# Binder design review: a bacterial nitrogenase-associated protein

Target, a bacterial nitrogenase-associated protein: MEVIIYVKPECKNNKKQVEMLQSKNHSVTEKNIFEEEWTKEKLRPFFQNQPLEKWHNPYAPRVKSGEISPKNWDEDQVLAEMIQDNYLIRRPLLQAGDRQDCGFDSDLALELMASADVDEVLVCHQAGKVCD

Starting minibinder: GYKIIFPAEELATIKWNKRAYLASQNFIEFIQGLFGSDDVEAVVVEENGEPAMLVEVDEEPTPEEKKELEERFEEFLKEAKAAQ

Modelled complex:
Amino acid sequence: MEVIIYVKPECKNNKKQVEMLQSKNHSVTEKNIFEEEWTKEKLRPFFQNQPLEKWHNPYAPRVKSGEISPKNWDEDQVLAEMIQDNYLIRRPLLQAGDRQDCGFDSDLALELMASADVDEVLVCHQAGKVCD
Amino acid sequence: GYKIIFPAEELATIKWNKRAYLASQNFIEFIQGLFGSDDVEAVVVEENGEPAMLVEVDEEPTPEEKKELEERFEEFLKEAKAAQ
């Protein structure tokens, strides 16, 4: 099926996630998360199935340095900050049809990866690129 | 990047069901936390005809970080095996 994935272009983990989705015969469109015109309305659906503490990227530079501490923010503040600093958006963001989720451990990711017809491919790609 | 390799025969026998898949994502999340970076890689590879976990990170790991990673990898193997 057609899948849109929002990634950081040089991230090793995101690159492997794209390859894993393609191995399941999904048509993958990669989007650069830093090039999108984000709004709260556009962002919010990606996070609705996740607890608030899982919305932000804890390894964003300003979080790592201690400059900001997102754990005290409400939903509206988290989204506003993500618009100002796209490093705060937890990656990947996934969209398939009218469904949206975030993280490769999400229910949407699991469903996209759960194609029974390619169990051998799952073995080859569950921890990343595998096999000769 | 810097590559760490963990040979383990058990990797070839993992049936990658939902629980084993999530165990692999938890292992990746641990690596991210240990090294303070979301830009990491963990893949199963074949080295000299044997399965191994290849972990790639951006900075050279300390001996303590390597030990912690090895211990967590052993936990991952137990979790994936228990998911069978």

Nothing here was tested at the bench; all structures and effects on binding are computed predictions.

## 1. Y21L

Y21, in the binder's second helix, rests against target M20, F104, L110 and M113 and hydrogen-bonds to the F104 backbone. Predicted binding with Y21L worsens sharply. The mutant cannot be placed reliably on the target. Leucine has less reach and no hydroxyl, losses that the otherwise unchanged binder apparently cannot absorb.

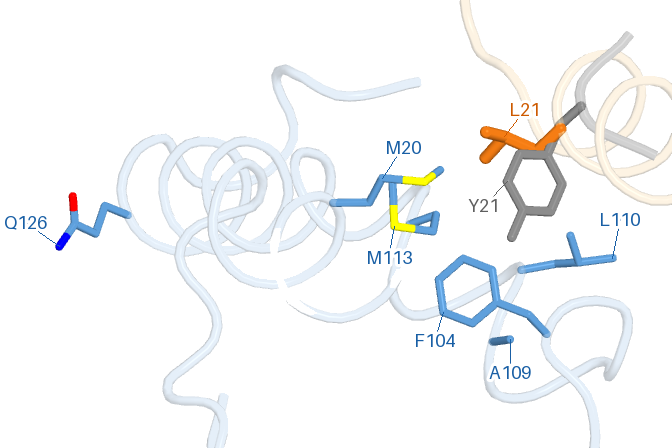
Y21L near target M20, F104, L110 and M113, with the old side chain in gray, the new one in orange and target residues in blue. Each close-up shows one of several predicted models, with close polar atoms joined by dashes; the text counts only contacts that most of the models share.

## 2. K18E and A42Y

Binder K18, in the second helix, lies against target L110, while A42, in the second strand, grazes target A127. The pair is predicted to be strongly unfavorable for binding. No dependable complex emerges. Either the charge reversal or the added aromatic bulk could be responsible.

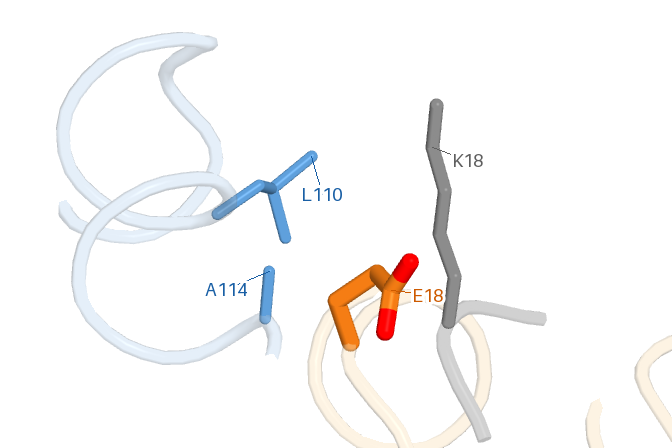
K18E with target L110 and A114.

## 3. Y21L and G36Q

Binder Y21 spans target M20, F104, L110 and M113, and G36, in the loop after the second helix, hydrogen-bonds through its backbone to target K64. Together, the mutations seem to help predicted binding, and this mutant becomes the working design.

The binder repositions: L21 touches only M113, Q36 keeps the backbone bond to K64, and binder K18 gains contact with target E111. Since Y21L alone fares badly, G36Q makes the difference in this background, though it is never tried by itself. Replacing a flexible glycine may favor a loop shape that suits the new pose.

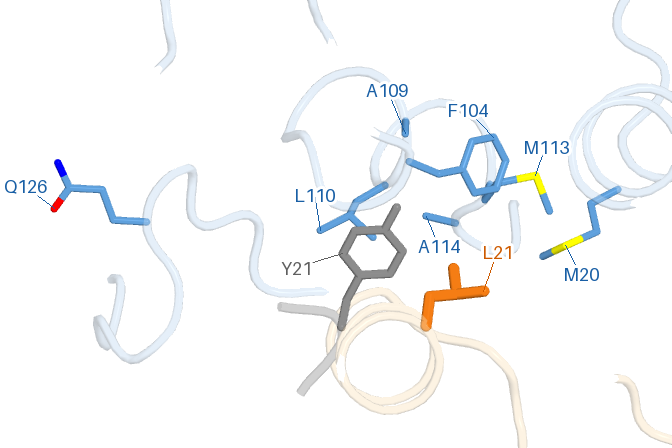
Y21L near target M20, F104, L110, M113 and A114.

## 4. N17G

N17 sits in the binder loop just before the second helix and has no lasting contact with the target. N17G likely makes a much looser binder than the working design. Glycine makes no steady contact either, so the contacts offer no explanation. Extra flexibility at the start of the helix is one possibility.

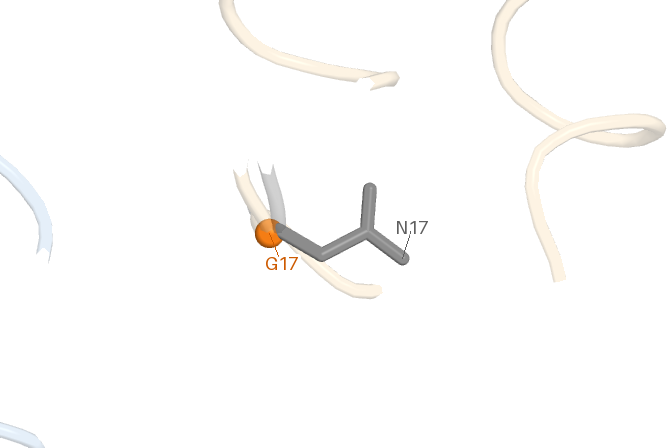
N17G, with the old binder laid onto the new pose and no target residue close enough to draw.

## 5. I28T

I28, in the binder's second helix, only brushes target N13. When I28T is modeled, the complex is destabilized. Threonine keeps the same faint contact, so the cause may lie within the binder, where isoleucine's size and shape could support the helix's packing.

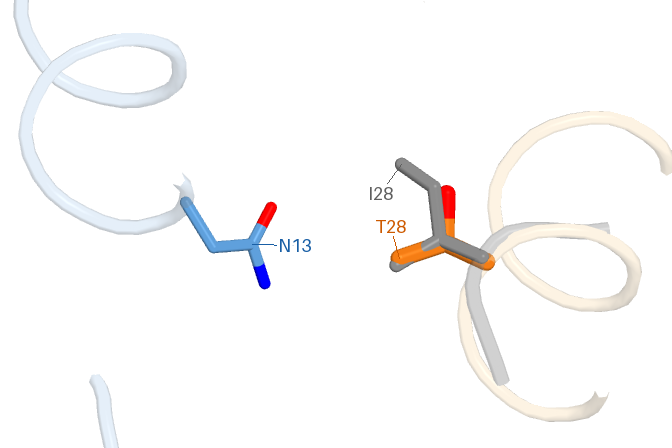
I28T beside target N13.

## 6. V40D

Binder V40, in the loop leading into the second strand, forms a backbone-to-backbone hydrogen bond with target N13. Computed binding with V40D worsens greatly, and the mutant finds no convincing position on the target. Aspartate can make the same backbone bond in principle, so a charge in place of a hydrophobic side chain may be disturbing the local fold.

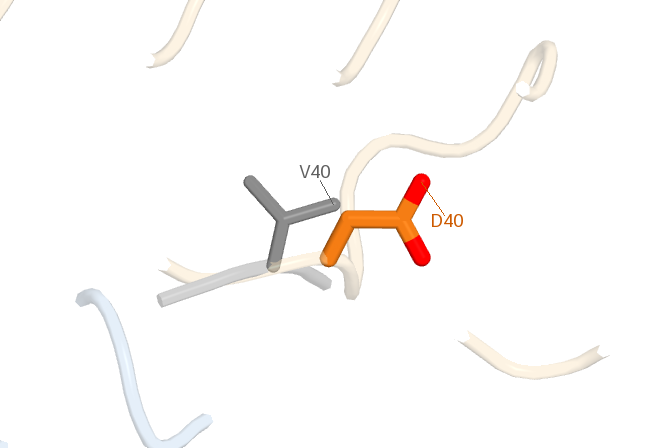
V40D, with no target residue close enough to draw.

## 7. I28M

This mutant replaces binder I28, with its light touch on target N13, with the longer, unbranched methionine. The predicted effect is strongly unfavorable. M28 presses more fully against N13, but the pose moves, breaking binder D39's salt bridge to target K12 and binder V40's backbone bond to N13. With threonine also worse, this position seems to need isoleucine's particular shape more than additional contact.

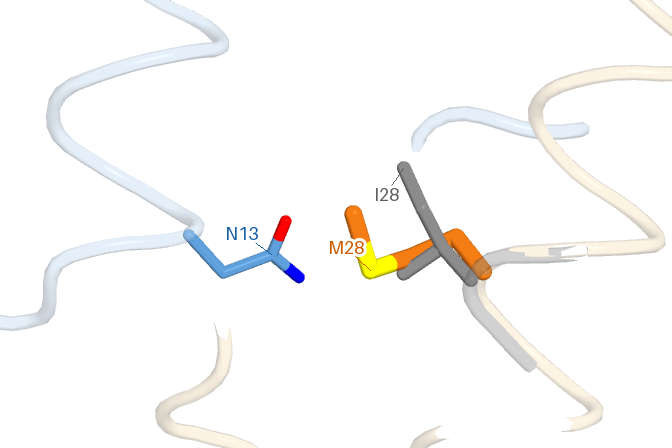
I28M beside target N13.

## 8. L21E and L22M

In the binder's second helix, L21 contacts target M113 and L22 contacts target L110. The two mutations seem to hurt predicted binding badly, leaving no trustworthy pose. A carboxylate against this hydrophobic patch is the more obvious suspect, but L22M's share cannot be separated.

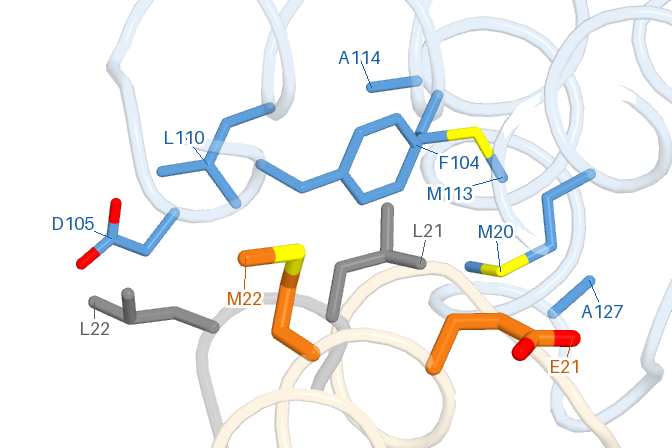
L21E and L22M near target F104, D105, L110 and M113.

## 9. E56R

E56, in the binder's third strand, lies alongside target K12. E56R likely makes a looser binder than the working design. Arginine holds no steady target contact, the binder shifts, and its V40 loses the backbone bond to target N13. A positive side chain is plausibly repelled by the lysine that glutamate complements.

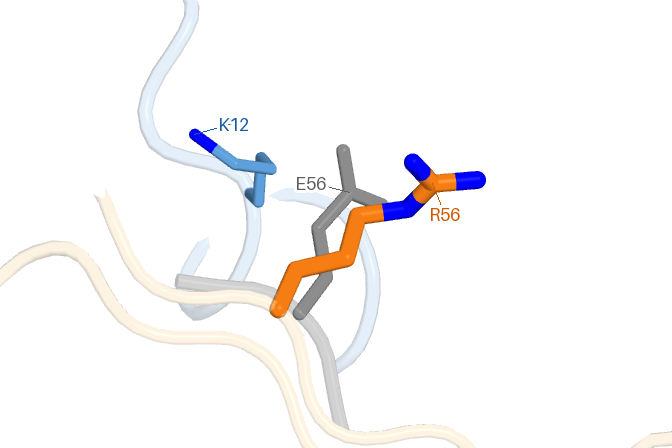
E56R beside target K12.

## 10. S37I and D39S

Both positions are in the binder loop after the second helix. S37 skims target Y59, while D39 touches target C11 and holds target K12 through a salt bridge and a hydrogen bond to its backbone. When the pair is modeled, the complex is severely destabilized and has no well-defined arrangement. Losing D39's charge is a likely cause, although a bulky isoleucine in the loop could also contribute.

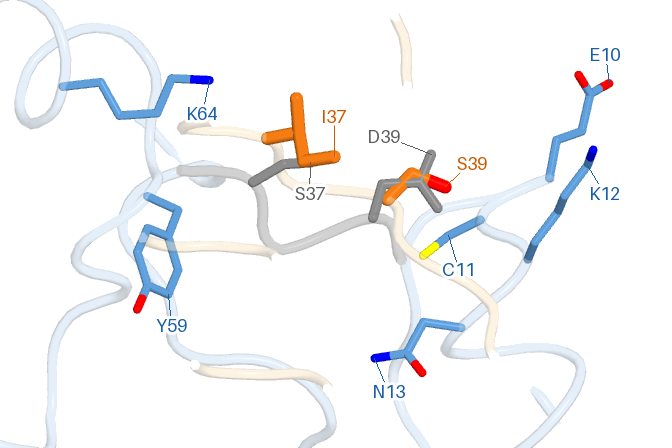
D39S and S37I near target C11, K12, N13, Y59 and K64.

## 11. D38A

D38, in the same binder loop, hydrogen-bonds to target N57, leans on Y59 and forms a salt bridge with R91. Predicted binding with D38A worsens drastically, and the mutant cannot be positioned with confidence. Alanine can supply neither polar interaction, which suggests that this carboxylate anchors the loop.

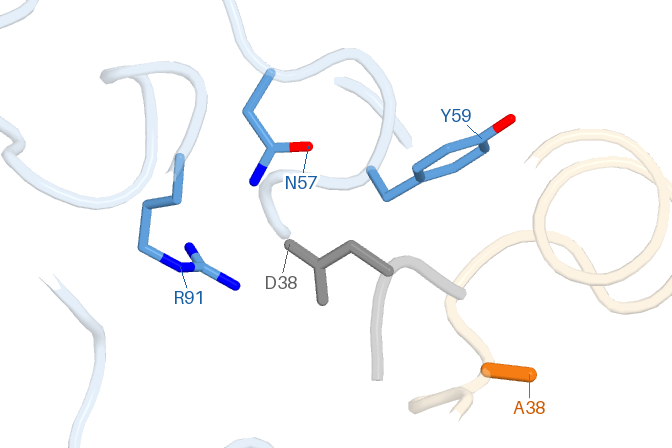
D38A, laid onto the earlier design's pose, with target N57, Y59 and R91.

## 12. K18Q

In the working design, binder K18 stretches across target L110, E111 and A114. K18Q is computed to be highly unfavorable for binding. Glutamine keeps L110 and A114 but no longer reaches E111. Lysine's length and positive charge probably suit a hydrophobic surface with an acidic edge, consistent with the poor result for the mutant containing K18E.

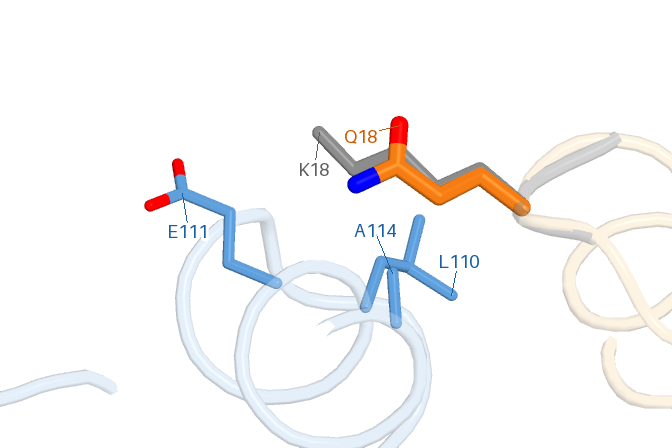
K18Q with target L110, E111 and A114, the old binder laid onto the new pose.

## 13. E9S

E9, in the binder's first helix, makes no persistent target contact. E9S seems binding-neutral in the prediction and is not carried forward. The pose shifts, but serine likewise stays clear of the target, which probably explains the tolerance.

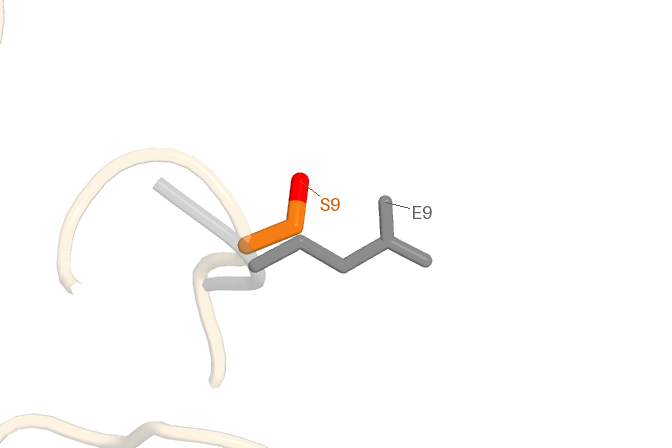
E9S, with no target residue close enough to draw.

## 14. R19Y

Binder R19 follows K18 in the second helix and has no stable contact with the target. R19Y likely makes the binder far looser than the working design. Tyrosine gains no steady contact, while the pose changes and binder K18 loses touch with target E111. The harm may therefore be indirect, through the placement of the helix.

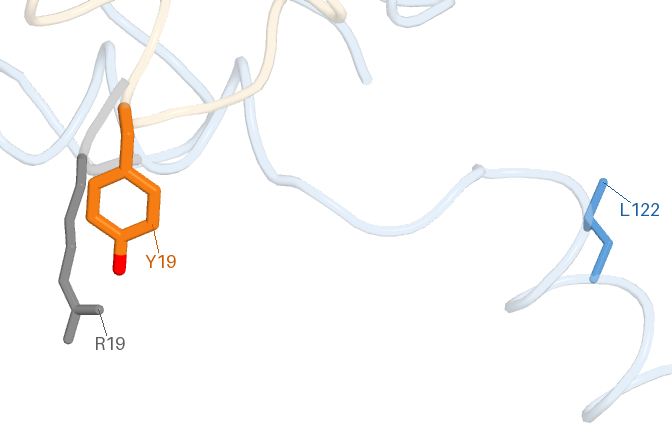
R19Y near target L122.

## 15. E29Q

E29, in the binder's second helix, sits close to target D105, putting two negative charges together. When E29Q is modeled, the complex is stabilized, and the mutant becomes the working design.

Q29 hydrogen-bonds to D105. An amide of nearly the same size likely turns a repulsion into an attraction. Binder V40's backbone bond to target N13 disappears, so that bond is evidently not essential.

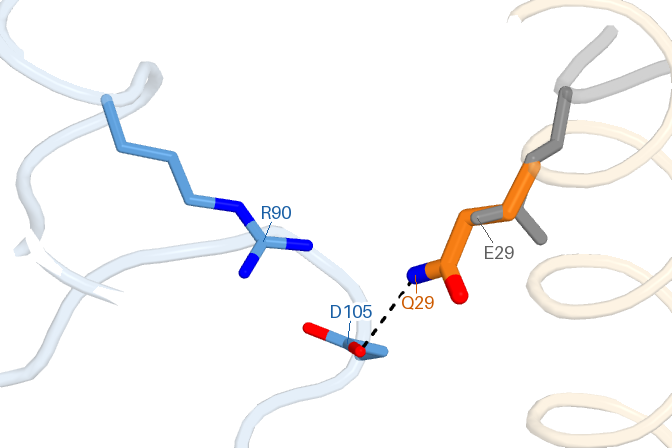
E29Q with target R90 and D105.

## 16. E41D and D58Q

Binder E41, in the second strand, rests against target K12, and D58, in the loop after the third strand, forms a salt bridge with the same lysine. Predicted binding with the pair worsens.

D41 only grazes target K16, and Q58 only grazes K12. Binder E56 picks up a salt bridge to K12, but binder D39 loses its own, and D38 loses contact with target Y59. The shorter reach at 41 and the weakened loop contacts may explain the decline, though neither mutation is isolated.

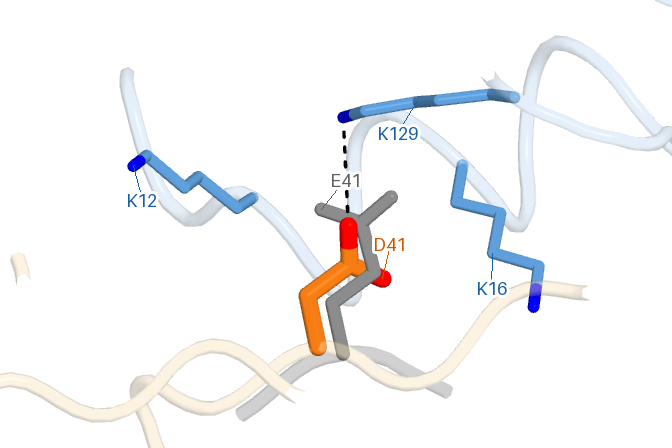
E41D with target K12, K16 and K129.

## 17. E41Y

In the working design, binder E41 contacts only target K12. E41Y is predicted to be favorable for binding, and the mutant becomes the working design.

Y41 lies against target K12, N13 and K16. The pose adjusts and binder D58 gives up its salt bridge to K12. A broad ring against the lysines' aliphatic stems apparently outweighs the lost charge pairing, so this position seems to reward coverage more than acidity.

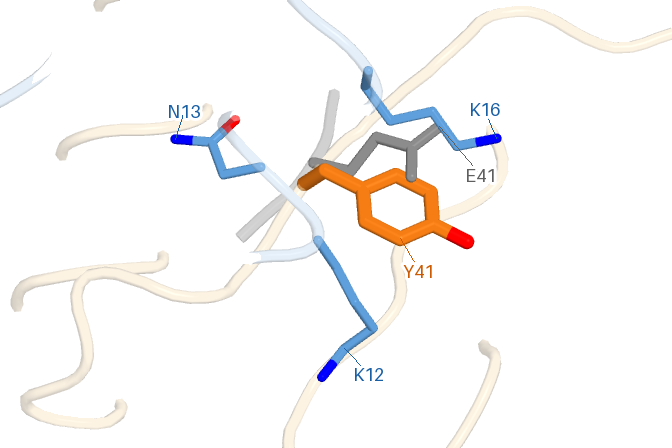
E41Y with target K12, N13 and K16.

## 18. Q29E and D38P

Binder Q29 hydrogen-bonds to target D105, and binder D38 engages target N57, Y59 and R91. The pair seems to hurt predicted binding severely, and no reliable pose remains. Q29E restores the like charge beside D105, while proline removes the anchoring carboxylate and constrains the loop. Earlier single mutants suggest that both contribute.

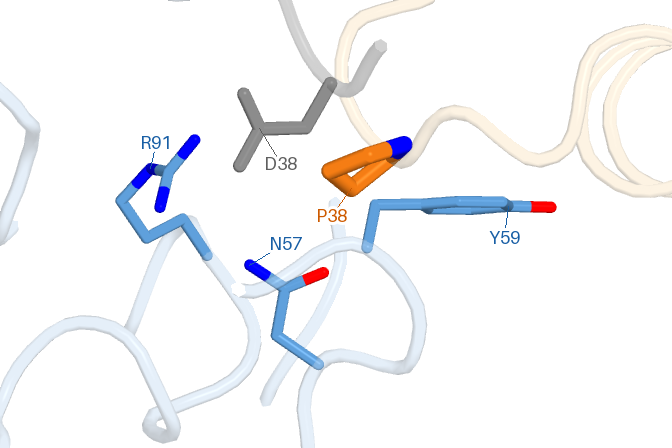
D38P with target N57, Y59 and R91.

## The final design

The best design is mutant 17, carrying Y21L, E29Q, G36Q and E41Y. It is predicted to bind far better than the starting design, with a confidently modeled interface.

Final sequence: GYKIIFPAEELATIKWNKRALLASQNFIQFIQGLFQSDDVYAVVVEENGEPAMLVEVDEEPTPEEKKELEERFEEFLKEAKAAQ

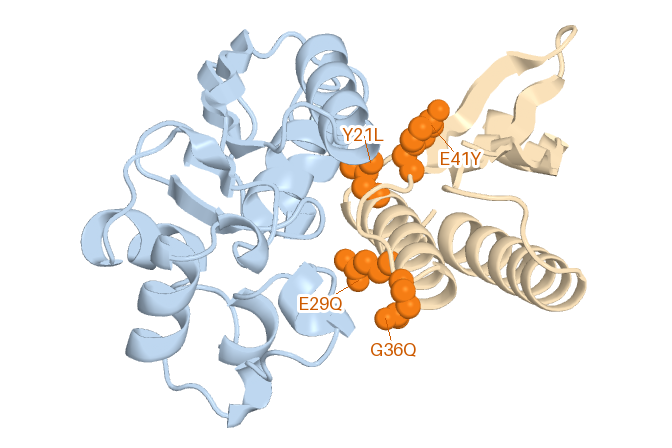
The final complex, with the target in pale blue, the binder in pale orange and the side chains that differ from the start as orange spheres.

## What the target wants

Along the binder's second helix, the predictions favor a long, positive K18 reaching target L110 and E111, and hydrophobic residues at 21 and 22 facing target M113, A114 and L110. Leucine at 21 is favored only in company with Q36, which in the final model touches target Y59 and keeps its backbone bond to K64. Binder Q25 covers target F104 and D105, and position 29 prefers a neutral hydrogen-bonding amide beside D105.

In the following loop, the predictions favor keeping D38 for target N57, Y59 and R91. D39, paired with target K12, also looks worth keeping, although it is changed only alongside S37I. On the strands, they favor an aromatic residue at 41 across target K12, N13 and K16, and glutamate over arginine at 56.

The models argue against an acid at binder 29 or 40, and probably at 18 or 21. They also disfavor the substitutions tried at N17, R19 and I28, which shows that a residue with little or no target contact is not necessarily free to change.